Designing an antibody against a sesame cysteine proteinase inhibitor

The target is a cysteine proteinase inhibitor from Sesamum, possibly a single domain of it. The site spans several strands and neighbouring loops, mixing acidic and hydrophobic side chains.

Target sequence: MCISKIGGAPYPVEVTPEINDLGRFAVDEYNKKENTLLEFKEVYSAEKQLVNGFNYFLTLEAANEGKNNLYEATVFVTWEDNAKQLTAFKIVKARPGDIYPVEIDLGRFVVEEHNK

Starting antibody Fv: VH: QVQLVQSGAEVKKPGASVKVSCKASGYSFTFRGIHWVRQAPGQGLEWMGTIIPVNGNTNYAQKFQGRVSMTRDTSTSTVYMELSSLRYEDTAVYYCARGDIFRDRYFGGLRINASPYWGQGTLVTVSS VL: QSVLTQPASVSGSPGQSITISCTGTSSDVGNLYSVSWYQQHPGKAPKLMIYEVSQRPSGVSSRFSGSKSGNTASLTISGLQAEDEADYYCFSLTSNNILVFGGGTKLTVL

Backbone model:
């Protein structure tokens, strides 16, 4: 019998060394998939969601050619093998009402990076 | 070991200005905010404003708008709070506190929220 | 007047549980989704006890718990001890990135 209906809203978790390892995994996987050279720096916040496994929603910093940006990443971790999968990765864009304005990416003209 | 170390106590006359520093160490300074909070003798905590080091953007409490200026020096990982046109009621302990990134699912966006890391406080006394 | 209202004081005996309330008086604080709680002993900087409604930082006793219902957040201290005697402040984001403290609650342990 499958209990795949388990789920809930994401809830915050403390950024531990294990959470930073998930951030590093996310950046490494993105680099492989997109053939890029982002340099992972740290995870700033993390949320955990019970699904059929766990989703981790990470806000992290990585450097792109020496320029530091914020990214949002989603890593899915399975129940059985503790296997990890990067399911989303995108640069943080400023939105109306954000405390982080458009120029937070320091490059002024960050090329749009969208989900594929 | 995150540390916030503030400049020493000051005594000022009414109408003067004061500039308090807060040197951060032990973490990446760029994207975390710094709150300034004051507490007059026998009174509660009062948020004055927040600065984000990466670009120097600030939000100030309306009460202090026009009298407060927050700046940063990224080369020394230091933030500054300057309060002008001092009055007797500005006598208080002034704290800096690190603010952490908060994903705000209610109002949306990334915000700066509470963090456990505070400076030691700086007493500013306004007296004739 | 603060947009976050706390009782001026509460008291309890050792071993009891007590609850300190923090009520939002403006839609600008929403339903207190972001609320934090600080403990402050005389002469010391505030200590973060609860963040994001119910999350406890490392090193904070499990005797401290946070919750909310509607526009009221609550800090509950179980197994009350003498060292819990302090001032307690709620702290919240608003819709326009202004932050606010409640007026504070003095907890007395009798």
């Amino acid at each position: 019998m499958c209990i795949s209906k388990i789920g809930g809203a994401p809830y915050p978790v403390e950024v531990t060394p294990e959470i930073n390892d998930l951030g590093r995994f996310a950046v490494d996987e993105y680099n492989k998939k997109e053939n890029t050279l982002l340099e992972f720096k740290e995870v700033y916040s993390a949320e955990k969601q019970l699904v059929n496994g766990f989703n981790y929603f990470l806000t992290l910093e990585a450097a792109n050619e020496g320029k530091n940006n914020l990214y949002e990443a989603t890593v899915f971790v399975t129940w059985e093998d503790n296997a990890k999968q990067l399911t989303a990765f995108k640069i943080v864009k400023a939105r109306p009402g954000d405390i982080y304005p458009v120029e937070i990416d320091l490059g002024r003209f960050v090329v749009e990076e969208h989900n594929k | 070991q995150v540390q916030l170390v503030q400049s020493g106590a000051e005594v000022k006359k009414p109408g003067a200005s004061v500039k308090v520093s807060c040197k951060a160490s032990g973490y990446s300074f760029t994207f975390r905010g710094i709150h300034w909070v004051r507490q007059a003798p026998g009174q509660g905590l009062e948020w004055m404003g927040t600065i984000i080091p990466v670009n120097g953007n600030t939000n100030y409490a309306q009460k202090f708008q026009g009298r407060v200026s927050m700046t940063r020096d990224t080369s020394t990982s230091t933030v500054y709070m300057e309060l002008s046109s001092l009055r007797y009621e500005d006598t208080a302990v002034y704290y800096c506190a690190r603010g952490d990134i908060f994903r705000d699912r209610y109002f949306g966006g990334l915000r700066i929220n509470a963090s456990p890391y505070w400076g030691q406080g700086t007493l500013v006394t306004v007296s004739s | 007047q603060s947009v976050l209202t706390q009782p001026a004081s509460v008291s309890g005996s050792p071993g009891q549980s007590i609850t300190i309330s923090c009520t939002g008086t403006s839609s600008d604080v929403g339903n207190l989704y972001s609320v934090s709680w600080y403990q402050q002993h005389p002469g010391k900087a505030p200590k973060l006890m609860i963040y994001e409604v119910s999350q406890r930082p490392s090193g904070v006793s499990s005797r401290f718990s946070g919750s909310k219902s509607g526009n009221t957040a609550s800090l509950t201290i179980s197994g009350l001890q003498a060292e819990d005697e302090a001032d307690y402040y709620c702290f919240s984001l608003t819709s326009n990135n202004i932050l606010v403290f409640g007026g504070g609650t003095k907890l007395t342990v009798l």

Numbering runs sequentially along each chain. Antibody residues are labelled heavy or light, and all others belong to the target. Every structure and every change in binding here is computed, not measured. The starting design is the first lead.

Candidate 1 changes heavy asparagine 57 to lysine, light glutamine 55 to asparagine and light asparagine 97 to glycine, and is predicted to be neutral. Heavy 57 and light 97 only graze the region around Ile99, before and after, while the shorter light Asn55 loosens its contact with Pro12. These contacts seem to matter little. The current lead stays.

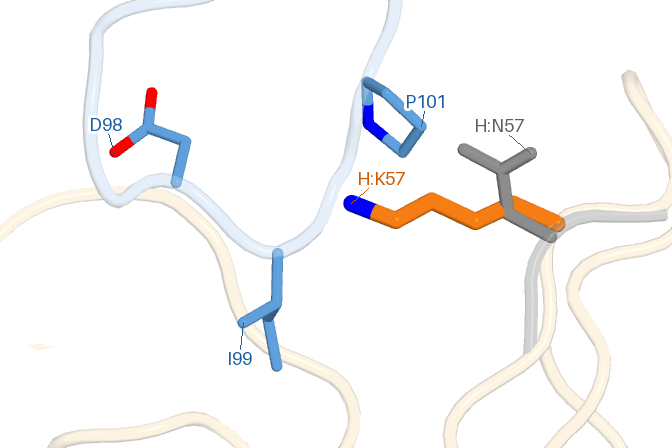
Heavy asparagine 57 to lysine near Asp98, Ile99 and Pro101, with the old side chain gray, the new one orange and target residues blue. Throughout, dashed lines are the polar contacts of just the one model drawn; only those that persist from model to model count as bonds in the text.

Candidate 2 changes heavy phenylalanine 31 to lysine, arginine 32 to tyrosine and asparagine 57 to threonine. Computed binding drops sharply, and no reliable pose emerges. In the lead, heavy Phe31 nestles against Tyr44, Glu61, Asn68, Asn69 and Leu70, while heavy Arg32 forms a salt bridge with Glu42. Lysine lacks the broad ring and tyrosine lacks the charge, so either loss could be responsible.

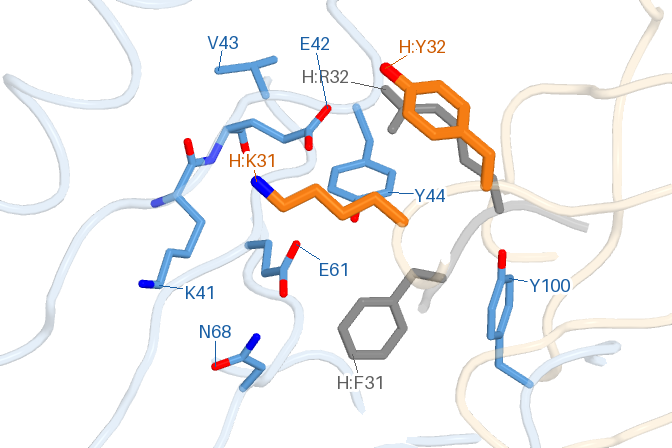
Heavy phenylalanine 31 to lysine and arginine 32 to tyrosine, laid onto the lead's pose near Glu42, Tyr44 and Glu61.

Candidate 3, heavy isoleucine 52 to valine and proline 53 to alanine, leaves computed binding about the same. The smaller valine keeps Ile99 but loses Tyr100, and heavy 53 makes no lasting contact. The pose shifts and other Tyr100 contacts disappear, apparently at little cost. The lead is unchanged.

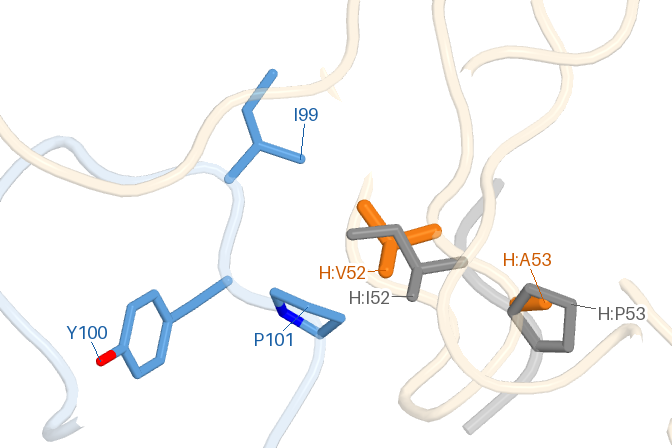
Heavy isoleucine 52 to valine and proline 53 to alanine, with Ile99, Tyr100 and Pro101.

Candidate 4 changes heavy isoleucine 52 to valine, heavy proline 116 to phenylalanine and light valine 29 to isoleucine, and is predicted to bind more tightly. Heavy Val52 again rests on Ile99 alone, the other edited residues make no steady contact, and heavy Ile101 leaves Leu70. The contacts do not explain the gain. This becomes the current lead.

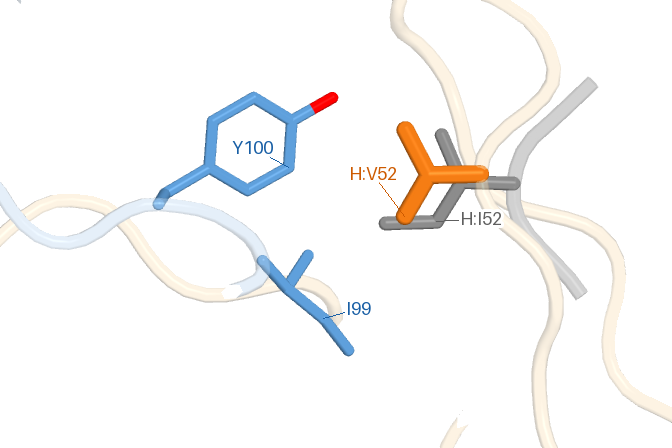
Heavy isoleucine 52 to valine beside Ile99 and Tyr100.

Candidate 5 changes heavy arginine 32 to threonine, arginine 105 to serine and leucine 110 to threonine, which is expected to hurt badly. The arginines' salt bridges to Glu42 and Glu47 vanish, as does the one from heavy Arg103 to Glu72. Heavy 110 trades packing on Glu72 and Val92 for a hydrogen bond to Glu72. Small neutral residues probably cannot replace long positive ones on this acidic surface.

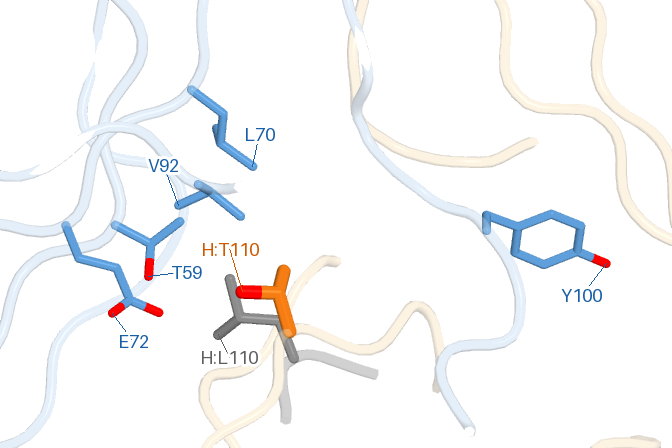
Heavy leucine 110 to threonine near Glu72, Val92 and Tyr100.

Candidate 6 changes heavy valine 52 to isoleucine, heavy asparagine 113 to serine and light tyrosine 33 to alanine, and computed binding goes down. The pose shifts, moving heavy 52 from Ile99 to Val102. The other two positions have no steady contact, and a new hydrogen bond from heavy Arg32 to the Val43 backbone does not compensate.

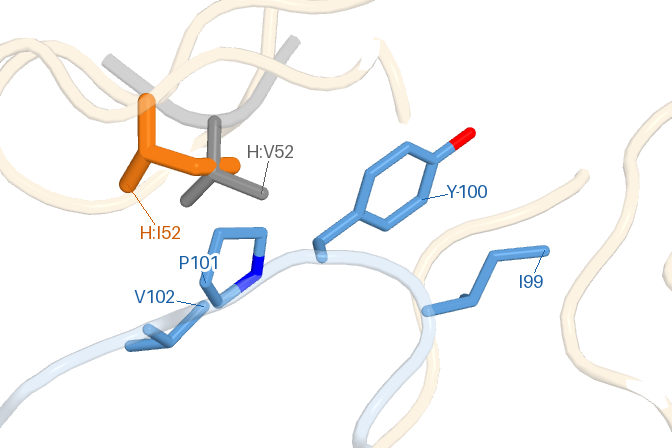
Heavy valine 52 to isoleucine near Ile99 and Val102.

Candidate 7, heavy valine 52 to isoleucine, phenylalanine 102 to tyrosine and asparagine 113 to serine, is predicted to bind more weakly. Heavy 52 loses its hold on Ile99, while either ring at heavy 102 merely brushes Ser45. Candidates 6 and 7 share two edits, of which only the isoleucine visibly alters a contact.

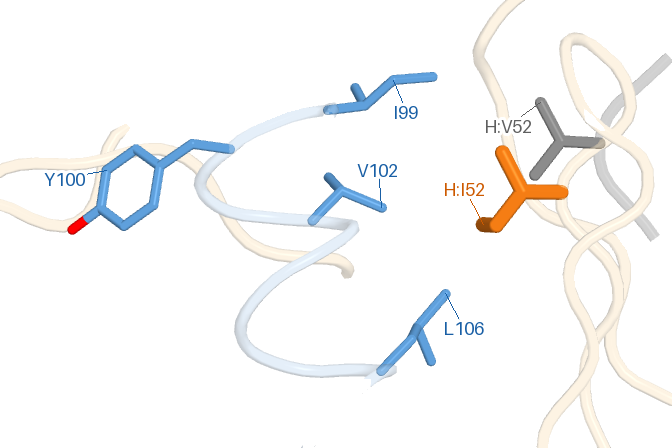
Heavy valine 52 to isoleucine with Ile99, Tyr100 and Val102.

Candidate 8 changes heavy isoleucine 34 to methionine, valine 54 to tyrosine and asparagine 113 to serine, and is predicted to boost binding. Heavy Tyr54 reaches Arg95, which valine did not, packing against it and forming a hydrogen bond. The pose shifts, adding contacts from heavy Phe31 to Tyr44 and heavy Arg105 to Glu47. The tyrosine is a plausible cause, since the other edited residues stay clear of the target. All three edits enter the current lead, so heavy Ser113 is evidently tolerable.

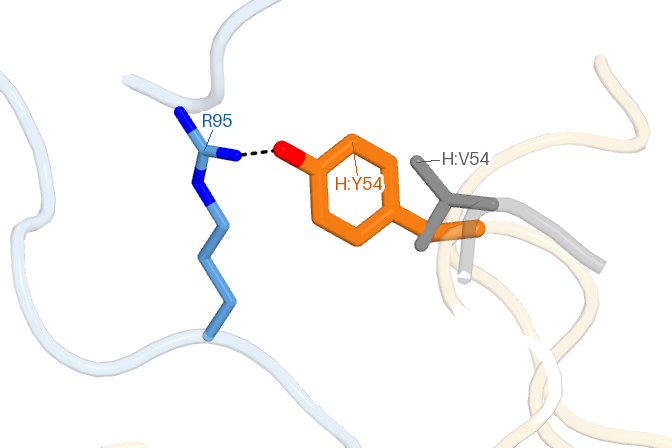
Heavy valine 54 to tyrosine beside Arg95.

Candidate 9 changes heavy proline 53 to alanine and asparagine 55 to aspartate, and computed binding goes up. Where asparagine skimmed Asp98, the negative aspartate forms a salt bridge with Arg95. The pose shifts, bringing heavy Phe31 onto Pro96 and heavy Phe107 onto Ile99 and Tyr100, while heavy Leu110 leaves Thr59. Charge pairing likely contributes, though heavy Ala53 may reshape the loop without touching the target. This becomes the current lead.

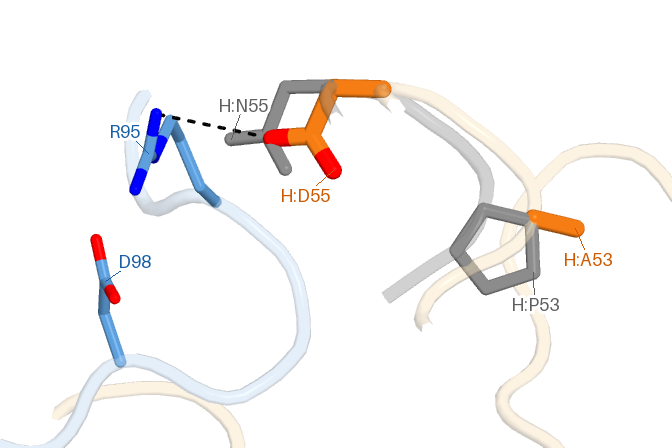
Heavy asparagine 55 to aspartate and proline 53 to alanine, with Arg95 and Asp98.

Candidate 10 changes heavy arginine 32 to aspartate, heavy glycine 108 to alanine and light serine 58 to tyrosine. It is predicted to be strongly deleterious, with no dependable pose. Aspartate would repel Glu42, alanine may strain the backbone that bonds to Tyr100, and tyrosine may be too large to keep serine's hydrogen bonds to Glu14.

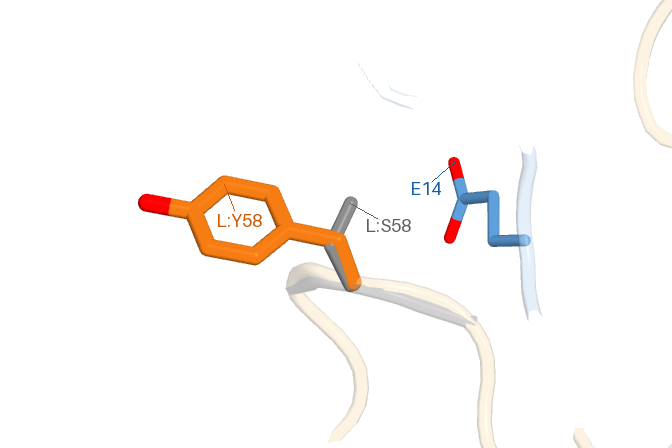
Light serine 58 to tyrosine, laid onto the lead's pose beside Glu14.

Candidate 11, heavy arginine 103 to asparagine and phenylalanine 107 to tyrosine, is expected to hurt greatly and cannot be placed with confidence. The arginine lies against Glu47 and pairs with Glu72, and asparagine has neither its reach nor its charge. The phenylalanine covers Ile99, Tyr100 and Pro101, where an added hydroxyl may fit poorly.

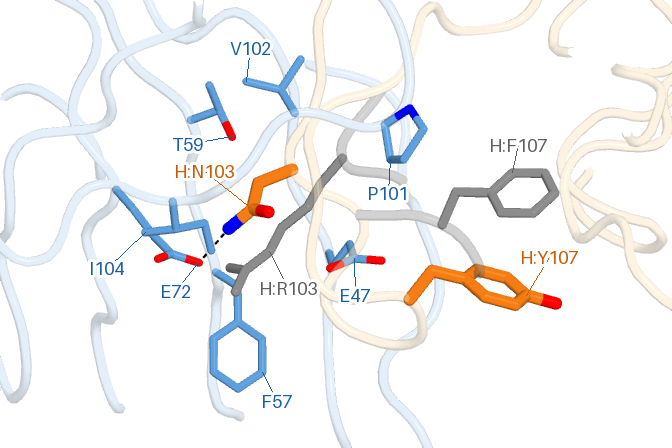
Heavy arginine 103 to asparagine and phenylalanine 107 to tyrosine near Glu47, Glu72 and Pro101.

Candidate 12 changes heavy tyrosine 106 to arginine, leucine 110 to alanine and phenylalanine 116 to aspartate. Computed binding falls steeply and the pose is uncertain. In the lead, heavy Tyr106 only grazes Val102, but heavy Leu110 rests on Pro96 and makes backbone bonds to Gly97 and Asp98, and heavy Phe116 now lies against Glu14. Alanine would shrink the Pro96 contact, and aspartate would put like charges together.

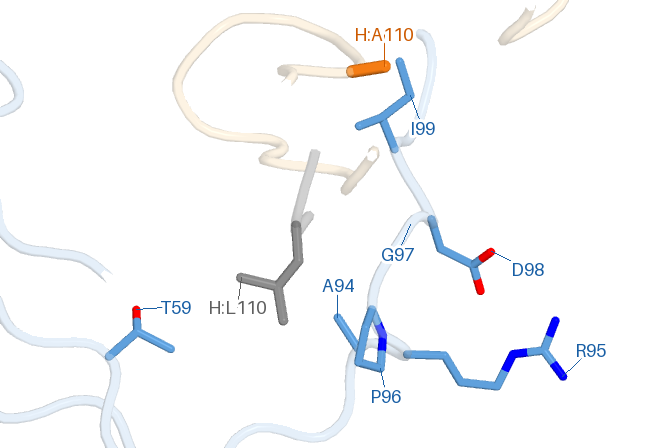
Heavy leucine 110 to alanine, laid onto the lead's pose near Pro96, Gly97 and Asp98.

Candidate 13 changes heavy tyrosine 27 to arginine, heavy tyrosine 106 to phenylalanine and light serine 58 to glycine, and is predicted to diminish binding greatly. Heavy Arg27 moves closer to Glu42 without forming a salt bridge, and heavy 106 loses its faint contact. Light Gly58, having no hydroxyl, keeps only the backbone bond to Glu14. The pose shifts, separating heavy Thr30 from Glu61 and costing heavy Arg105 its packing on Glu47.

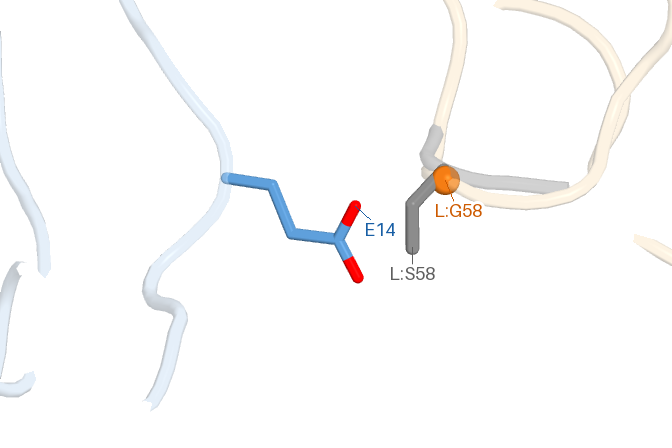
Light serine 58 to glycine beside Glu14.

Candidate 14 changes heavy valine 52 to isoleucine, heavy phenylalanine 116 to aspartate and light tyrosine 33 to glutamate, and is predicted to bind far more weakly. Heavy 52 remains marginal near Pro96, heavy Asp116 leaves Glu14, and light 33 stops brushing Ile99. Contacts to Glu42, Glu47 and Glu61 also go. Adding two negative charges against a largely acidic site may be the problem.

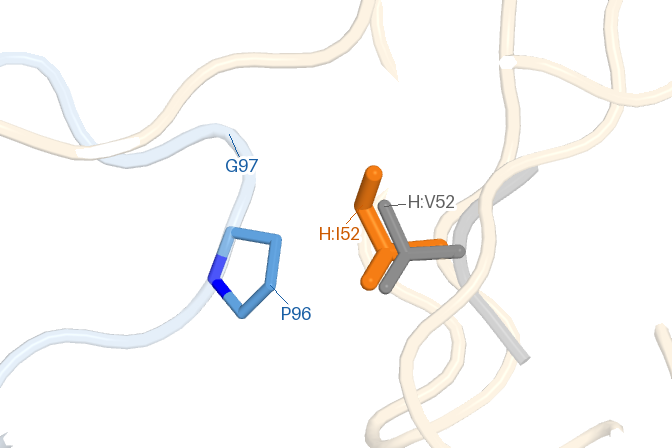
Heavy valine 52 to isoleucine near Pro96 and Gly97.

Candidate 15 changes heavy arginine 32 to glycine, light serine 54 to glycine and light serine 58 to tyrosine. Computed binding goes far down, without a trustworthy pose. Light Ser54 has no steady contact to lose, but glycine at heavy 32 can neither pair with Glu42 nor lean on Tyr44, and light Tyr58 again risks the Glu14 bonds.

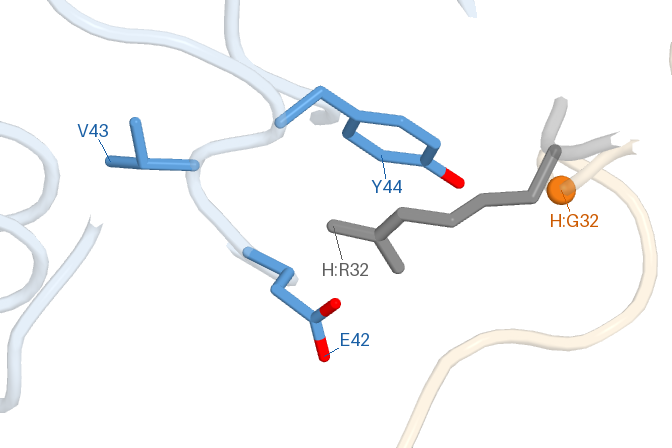
Heavy arginine 32 to glycine, laid onto the lead's pose near Glu42, Val43 and Tyr44.

Candidate 16, heavy isoleucine 101 to valine and isoleucine 112 to valine, is predicted to be highly deleterious. Each edit removes just one carbon. Heavy Val101 still meets Tyr44, but heavy Val112 loses Pro96 and Gly97. Heavy Leu110 slips from those same residues toward Thr59, and heavy Phe107 leaves Pro101, suggesting that this loop, CDR-H3, depends on a close fit.

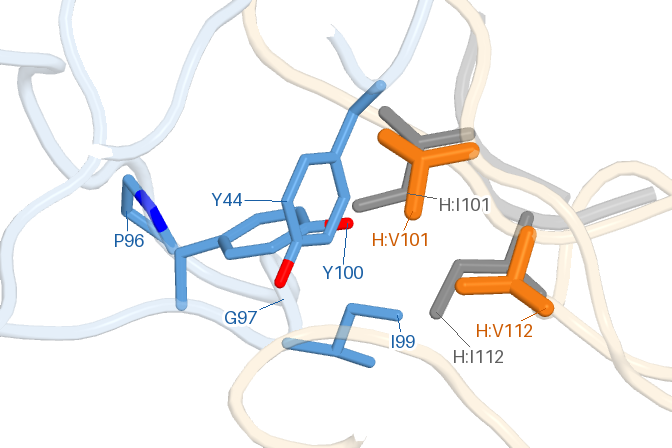
Heavy isoleucine 101 to valine and isoleucine 112 to valine, with Tyr44, Pro96 and Gly97.

Candidate 9 is the best overall, with a confidently modelled interface and much tighter predicted binding than the start. It carries heavy Met34, Val52, Ala53, Tyr54, Asp55, Ser113 and Phe116, plus light Ile29.

Final design: VH: QVQLVQSGAEVKKPGASVKVSCKASGYSFTFRGMHWVRQAPGQGLEWMGTIVAYDGNTNYAQKFQGRVSMTRDTSTSTVYMELSSLRYEDTAVYYCARGDIFRDRYFGGLRISASFYWGQGTLVTVSS VL: QSVLTQPASVSGSPGQSITISCTGTSSDIGNLYSVSWYQQHPGKAPKLMIYEVSQRPSGVSSRFSGSKSGNTASLTISGLQAEDEADYYCFSLTSNNILVFGGGTKLTVL

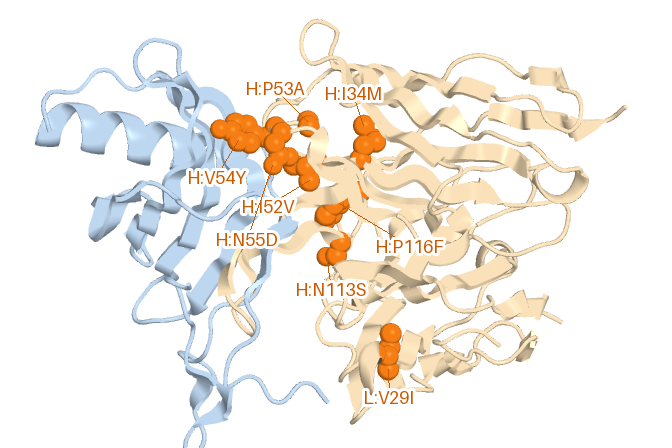
The final complex, with the target pale blue, the antibody pale orange and side chains that differ from the start as orange spheres.

Because edits come in groups, the lessons for single positions are inferences. The predictions favor matched charges: arginines at heavy 32, 103 and 105 for Glu42, Glu72 and Glu47, and aspartate at heavy 55 for Arg95. They favor phenylalanine at heavy 31 against Tyr44 and Leu70, and full-sized hydrophobic residues at heavy 101 on Tyr44 and at heavy 107, 110 and 112 along Pro96 to Pro101, with glycine at heavy 108. Glu14 appears to suit serine at light 58 and phenylalanine at heavy 116, and the rim at heavy 52 appears to suit valine. The changes to avoid are removing those arginines, placing acids beside the target's glutamates and trimming the hydrophobic side chains of CDR-H3.